Designing a nanobody against an actinomycete polyketide cyclase

A tryptophan on one of the target's strands is the landmark of this site, which also offers tyrosines, histidines, aliphatic side chains and several acidic residues. The target is a polyketide cyclase from Actinomycetes, and the binder is a 126-residue nanobody. Every structure and binding effect described here is computed rather than measured.

Target sequence: MKESPVVTAVTRISAPVEDVWRVVVAFDQYAQWHPVLSLDAKPDQVVVGAEVPGRLSGGDTAEQDVTMRIVDLEAPHRLVWEGGSLDAILGRHSFVLTPQPDGTTEFTDSEEFFGAAAAELIPTLDQLRKEYSRYGAALQTRVKGLSG

Starting nanobody: QVQLVESGGGLVQAGGSLRLSCAASGNIPRLYLVGWYRQTPGSQRELVATILLDINKDAGNTNYVDSVKGRFTISGDNAKNTVYLQMSSLKPEDTAVYYCNLVNVPLVGGFFNNYWGQGTQVTVSS

A model of the two together, with the target as the first chain:
Amino acid sequence: MKESPVVTAVTRISAPVEDVWRVVVAFDQYAQWHPVLSLDAKPDQVVVGAEVPGRLSGGDTAEQDVTMRIVDLEAPHRLVWEGGSLDAILGRHSFVLTPQPDGTTEFTDSEEFFGAAAAELIPTLDQLRKEYSRYGAALQTRVKGLSG
Amino acid sequence: QVQLVESGGGLVQAGGSLRLSCAASGNIPRLYLVGWYRQTPGSQRELVATILLDINKDAGNTNYVDSVKGRFTISGDNAKNTVYLQMSSLKPEDTAVYYCNLVNVPLVGGFFNNYWGQGTQVTVSS
């Protein structure tokens, strides 16, 4: 049985878990800090089962409209969403916040890929991990900027 | 925001050849995976061949399912935003509706959009 491809990036964030969580679920503010992602959901729309419209832009030549399908939301520790479909590639993405003894937060950004073509992503996993690390750094910068 | 149009299907004798085309238009991402899939009535859509394309590179990484290796070739033409499936040594078992799929591979977000064409029929007579 083949294992699904997985990418994981871990970032230490110099803030308590509750402060990081407030940024993570503030979907309508992502454009202010996330290098490539904006999301269109007010705070009362961020619930399990929601299909949140979003937009990706970045180093690509074309922008993409996307949909975030929230599948798990356990404040203040865990957000899971999915995008795509099993017909080709489905990505299940999670943000997990783990409080640390020193009062900081470990942010774990991971994604597992499913579907008929998921294995074809294996050559891209190292690049994806680098991008997810960059997003973790942006989250750290945002959280520190708010605590000032 | 991507549209895919397949063409090139038809009726062919066993042992013959066909070339399928998948023309893409709209907002084509820099890195994307194109797959050819096929489906017979009552069955799930099955992957046949893939090519991982970067618009800044000459060639893409390809893969094939065992049943078509050595007979089918997938290729891309970045200038025409078109992916081809050259099918040779066709067998009656290759009869199916063939679909192309484009998946953006967002190096910048981990979100996937899947785009499908309408399909083109390939019928291989014995």
């Amino acid at each position: 049985m083949k294992e699904s491809p997985v990418v994981t990036a871990v970032t230490r964030i110099s803030a308590p878990v509750e402060d990081v969580w407030r940024v993570v679920v503030a979907f309508d503010q992502y454009a202010q800090w996330h290098p490539v992602l904006s999301l269109d959901a007010k705070p009362d729309q961020v619930v399990v089962g929601a299909e949140v419209p979003g937009r990706l832009s970045g180093g690509d030549t074309a922008e993409q409209d996307v949909t975030m399908r929230i599948v798990d939301l356990e404040a203040p520790h865990r957000l899971v969403w999915e995008g795509g479909s099993l017909d080709a590639i489905l990505g299940r993405h999670s943000f997990v916040l783990t409080p640390q003894p020193d009062g900081t937060t470990e942010f774990t950004d991971s994604e597992e890929f499913f579907g008929a073509a998921a294995a074809e992503l294996i050559p891209t996993l190292d690049q994806l991990r680098k991008e997810y690390s960059r997003y973790g750094a942006a989250l750290q910068t945002r959280v520190k900027g708010l605590s000032g | 925001q991507v549209q895919l149009v397949e063409s090139g299907g038809g009726l062919v004798q066993a042992g013959g050849s066909l070339r399928l085309s998948c023309a893409a238009s709209g907002n084509i991402p820099r890195l994307y995976l194109v797959g050819w899939y096929r489906q017979t009535p009552g069955s799930q859509r099955e992957l046949v061949a893939t090519i991982l394309l970067d618009i800044n590179k000459d060639a893409g990484n390809t893969n094939y399912v065992d049943s078509v290796k050595g007979r089918f070739t997938i290729s891309g033409d970045n200038a025409k935003n078109t992916v081809y499936l050259q099918m040779s040594s066709l067998k009656p078992e290759d009869t199916a509706v063939y679909y192309c799929n484009l998946v953006n591979v967002p190096l910048v977000g981990g979100f996937f959009n899947n785009y499908w064409g309408q399909g083109t029929q390939v019928t291989v007579s014995s």

Numbering is sequential along each chain and follows no antibody scheme. At the start, the nanobody's CDR3 supplies much of the interface, with its F111 lying against the target's tryptophan, W81. Mutations are always in the nanobody, and each candidate is built from and compared with the reference, the best design so far.

1. True or false: compared with the starting design, V108A+F111P changes binding very little? Prediction: false; binding improves. Alanine keeps valine's packing against target V36 and Y135 but loses the backbone hydrogen bond to Y135. Proline retains target V66, M68 and W81, gives up L37 and L56, and adds T67. Smaller side chains and a stiffer backbone may seat CDR3 more comfortably, though neither mutation can be credited alone. This candidate becomes the reference.

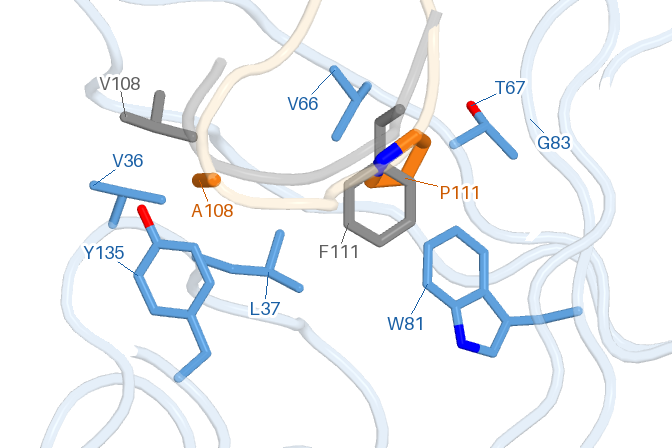
V108A+F111P near target V36, V66, T67, W81 and Y135, with old side chains gray, new ones orange and target residues blue. These views use one predicted model apiece and draw its polar contacts as dashes; some don't hold up in repeat predictions, and the text doesn't count them.

2. Where does N104G+G109K land relative to the reference? Prediction: below it. Position 104 loses its faint contact with target L56 and Q64. At 109, where glycine only grazes the target, lysine presses against target H34, V36, L37, L56 and Y135. Elsewhere, the hydrogen bond from binder T50 to target E120 disappears. Burying a charge among largely nonpolar neighbours may cost more than the packing returns, and the new glycine may loosen the loop.

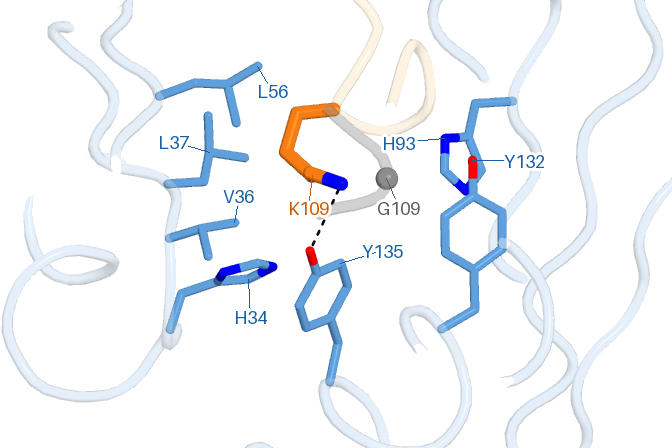
G109K with target H34, V36, L37, L56 and Y135.

3. What is the expected affinity change for G109K+Y115P? Prediction: a decrease. Lysine now meets target L56, Y132 and Y135, while proline forfeits the tyrosine's hydrogen bond to target Q64. The nanobody shifts position, gaining a salt bridge from its R45 to target D87 but losing the hydrogen bonds from its N27 to target E63 and Q64. Lysine at 109 is a suspect again, although it is not tested alone.

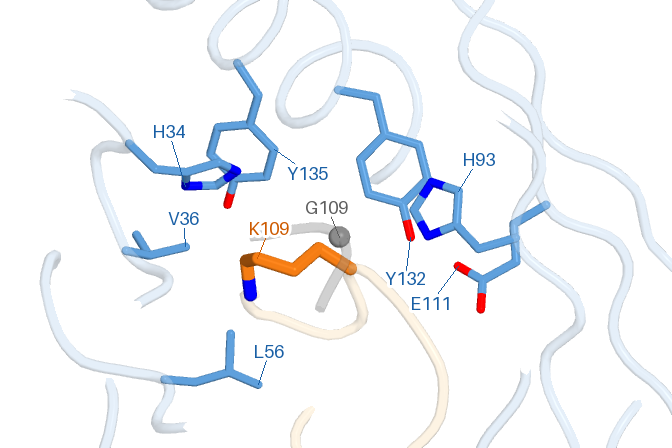
G109K with target L56, Y132 and Y135.

4. How does I28V+G109L affect the bound state? Prediction: it is destabilised. Position 28 in CDR1 makes little contact with either side chain. Leucine at 109 adds packing against target L37, Y132 and Y135, but hydrogen bonds from binder N27 and T50 to target Q64 and E120 are lost. Charge cannot explain this result, and leucine's shape may simply fit poorly among these aromatic rings.

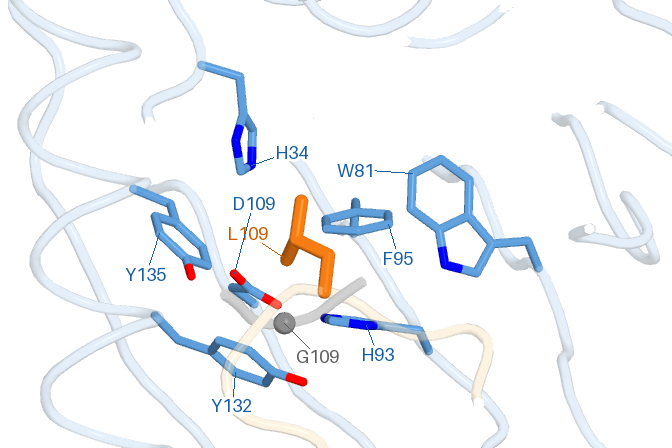
G109L among target H34, W81, H93, Y132 and Y135.

5. True or false: F112V+N113Q leaves binding much as it is in the reference? Prediction: false; binding improves. Valine preserves the main-chain hydrogen bond with target G84 and the packing against target I89 and F113, trading contact with L121 for packing against G84. Glutamine stays against target V66 without asparagine's hydrogen bond to the D65 backbone. A compact hydrophobic residue may fit better at 112, but the two effects are not separated. Both mutations are carried forward in the new reference.

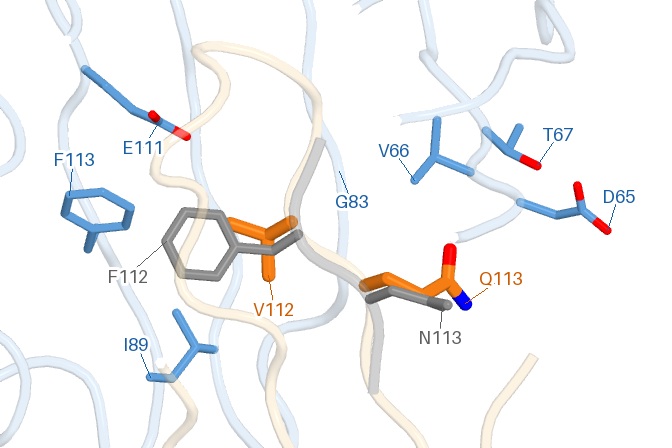
F112V+N113Q beside target D65, V66, I89 and F113.

6. Where does N27F+V112I stand against the reference? Prediction: on par. Phenylalanine exchanges asparagine's hydrogen bonds with target E63 and Q64 for packing across G58, A62, E63 and Q64. Isoleucine behaves much like valine, keeping the bond to target G84 and the contacts with I89 and F113. Both exchanges appear tolerated, and the reference stays.

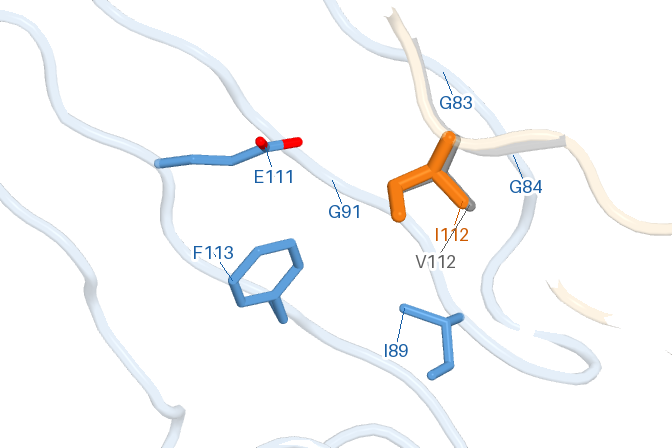
V112I beside target G83, G84, I89 and F113.

7. What change in affinity is expected from G109H+Q113K? Prediction: none to speak of. Unlike glycine, histidine nestles among target H34, F95, Y132 and Y135 and forms hydrogen bonds with target H93 and D109. Lysine at 113 swaps packing against target V66 for a hydrogen bond to the D65 backbone. The new bonds may only repay the cost of stripping water from these polar groups.

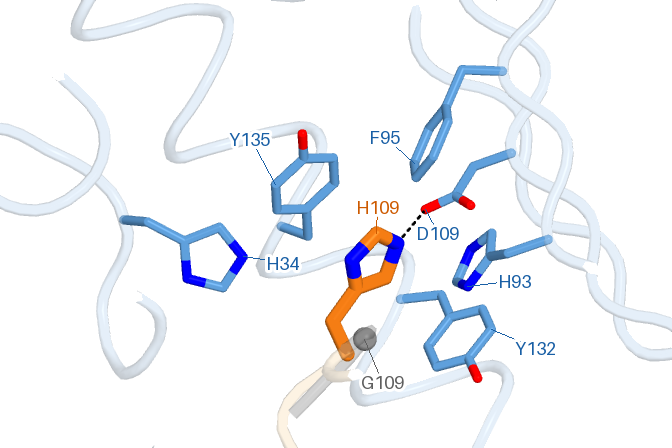
G109H among target H34, H93, F95, D109, Y132 and Y135.

8. How would you characterise the impact of R30T+G110L on the bound state? Prediction: it is essentially unaltered. Both original residues make only glancing contact. Threonine gains a hydrogen bond to the backbone of target D60, and leucine rests against target L56. The contacts do not explain why these additions bring no benefit.

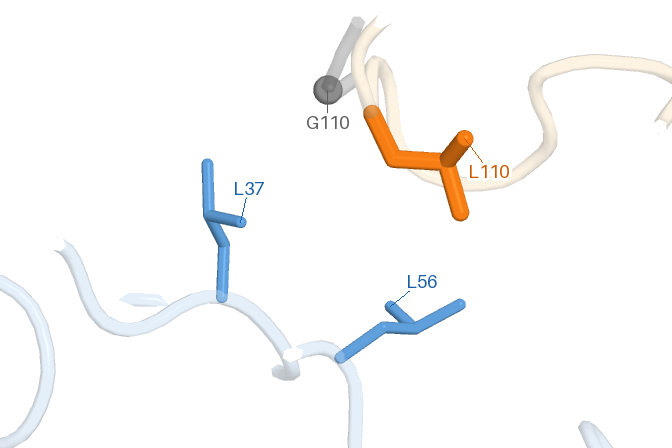
G110L next to target L37 and L56.

9. True or false: compared with the reference, V103I+P111D makes little difference to binding? Prediction: false; binding deteriorates sharply. Isoleucine at 103 contacts target I89 just as valine does. Aspartate loses proline's packing against target V66, T67 and M68, and sits loosely near those two hydrophobic side chains, W81 and the acidic E111. It is the likelier culprit, since it frees the backbone and puts a negative charge in unfavourable surroundings.

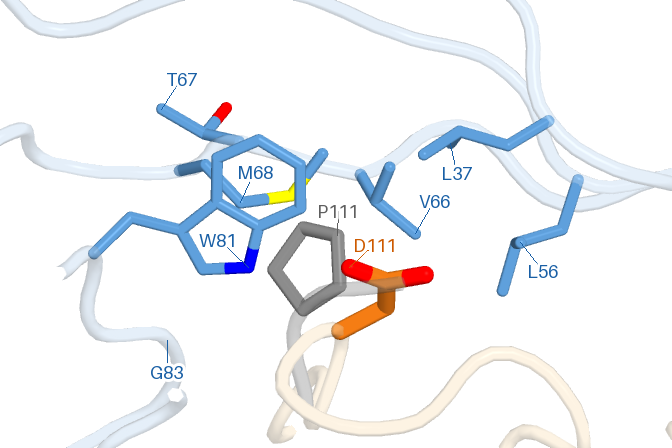
P111D near target V66, T67, M68 and W81.

10. Where does P106I+G110W land relative to the reference? Prediction: below it. Position 106 remains on the fringe of contact. Tryptophan reaches far beyond glycine, meeting target H34, L37, L56, W81, H93, F95 and Y135. Meanwhile, binder L31, V105 and L107 lose their packing against T124, L128 and Q127 on a target helix. The large ring may be accommodated at that helix's expense, though losing the proline could also matter.

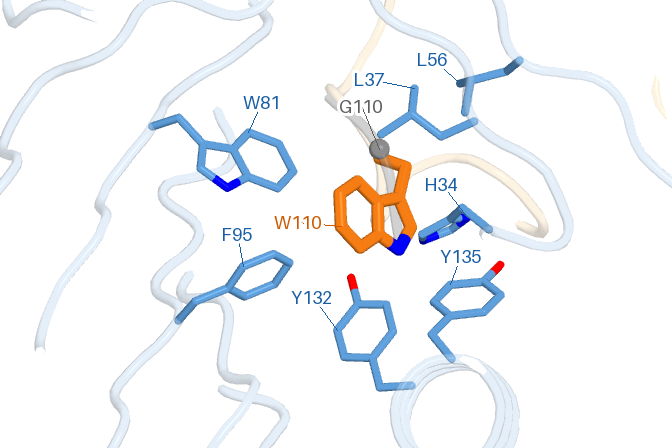
G110W among target H34, L37, L56, W81, F95 and Y135.

11. What is the expected affinity change for R30T+G109Y? Prediction: none to speak of. Threonine again bonds to the backbone of target D60. Tyrosine fills space that glycine leaves open, touching target H34, H93, F95 and Y135 and hydrogen bonding to target D109. As with histidine, a flat ring with a polar partner seems acceptable here without offering an advantage.

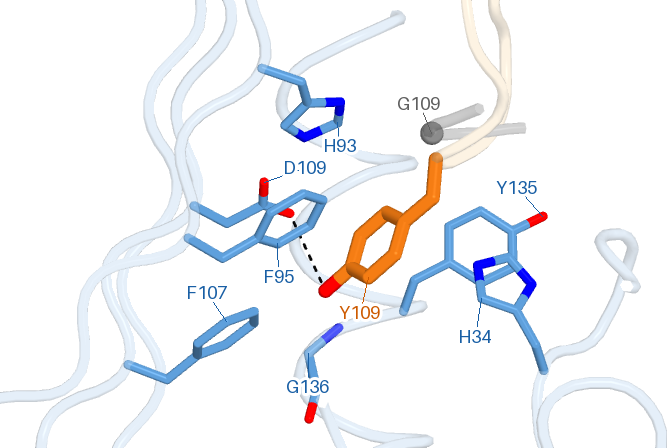
G109Y among target H34, H93, F95, D109 and Y135.

12. What does R30S+L107I do to the bound state? Prediction: its stability is about the same. Serine, like arginine, only brushes target D60. Isoleucine keeps leucine's contact with target Q127 and adds L128, while binder V105 lets go of L128. Packing along this helix seems merely redistributed.

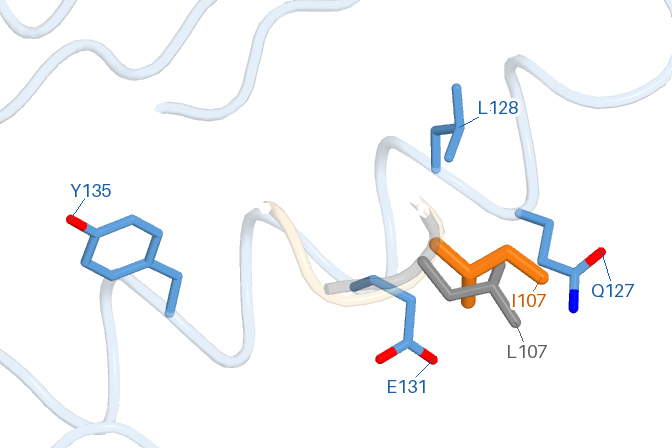
L107I beside target Q127, L128 and E131.

13. True or false: compared with the reference, R30G+G109A changes binding very little? Prediction: true. Removing the arginine side chain sacrifices only faint contacts with target D60 and Q127, and alanine's methyl group adds a contact with target Y135. Together with the threonine and serine results, this suggests that position 30 contributes little.

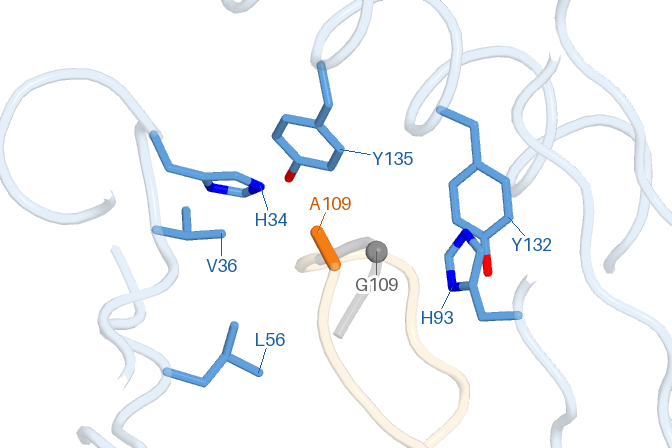
G109A near target H93, Y132 and Y135.

14. Where does N27R+L107P stand against the reference? Prediction: on par. Arginine keeps the backbone hydrogen bond to target Q64 but loses asparagine's contacts with E63. Proline gives up leucine's packing against target Q127 and only skims V36, L56 and E131. The lost contacts may be dispensable, or the two mutations may offset each other.

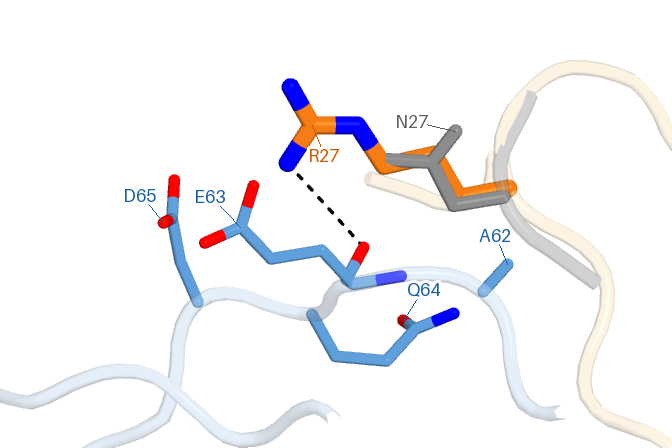
N27R beside target A62, E63, Q64 and D65.

15. What change in affinity is expected from A108V+V112F? Prediction: a large decrease. Both mutations restore starting residues. Valine at 108 regains the backbone hydrogen bond to target Y135 and touches L56, while phenylalanine again reaches target G91 and L121. However, binder L31, L47 and L52 lose contacts with target T124, A117 and P123, respectively. Extra bulk in CDR3 may keep the rest of the nanobody from settling, though each mutation's share is unknown.

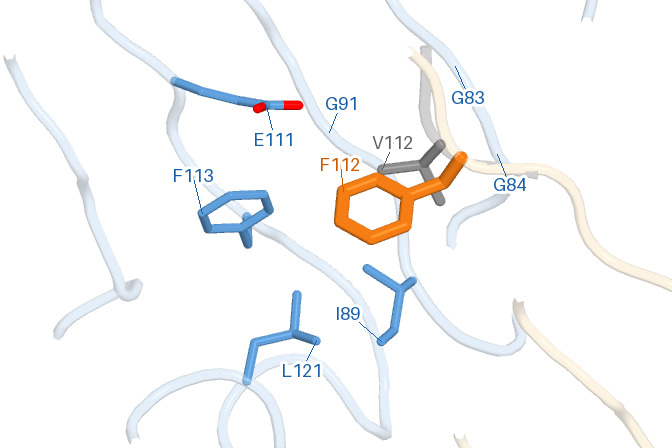
V112F among target G84, I89, G91, F113 and L121.

16. How would you characterise the impact of I28V+L31I on the bound state? Prediction: it is practically unaltered. Position 28 still just grazes target A62, and isoleucine at 31 loses leucine's contact with target T124 at no evident cost. The apparent tolerance of I28V points to G109L as the likelier problem in candidate 4.

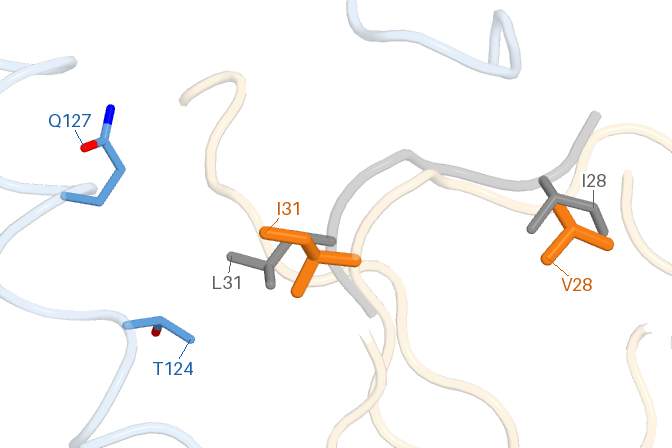
I28V+L31I with target T124 and Q127.

The best design overall is candidate 5, which carries V108A+F111P+F112V+N113Q. It is predicted to bind far better than the starting nanobody, and its interface is modelled with confidence.

Final nanobody: QVQLVESGGGLVQAGGSLRLSCAASGNIPRLYLVGWYRQTPGSQRELVATILLDINKDAGNTNYVDSVKGRFTISGDNAKNTVYLQMSSLKPEDTAVYYCNLVNVPLAGGPVQNYWGQGTQVTVSS

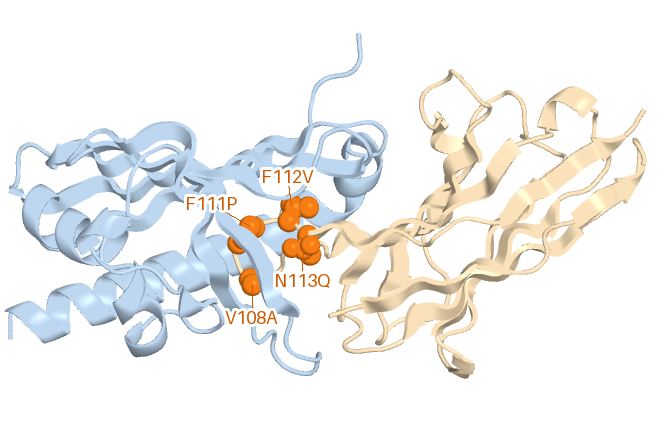
The whole final complex, with the target pale blue, the nanobody pale orange and the side chains that differ from the start as orange spheres.

Against this target, the predictions favour a CDR3 with compact, mostly nonpolar side chains, although all the evidence comes from paired mutations. The preferred loop has alanine at 108 against target V36, proline at 111 against target V66, T67 and M68, and glutamine at 113 beside target V66. Position 112 suits valine or isoleucine, packed against target I89 and F113 with its backbone bonded to G84.

Around this core, binder V103, V105 and L52 provide hydrophobic packing, while binder N63, N114 and Y115 form hydrogen bonds with target E120, the I89 backbone and Q64. Their individual importance is untested. Binder positions 27, 28, 30, 31 and 107 appear more forgiving.

The predictions also favour keeping glycine at binder positions 109 and 110, where no candidate gains from added contacts. They argue most strongly against the candidate with aspartate at 111 and against restoring the larger residues at 108 and 112 together, and they advise caution with lysine or leucine at 109 and tryptophan at 110. Extra packing within CDR3 is best weighed against the contacts it may cost elsewhere.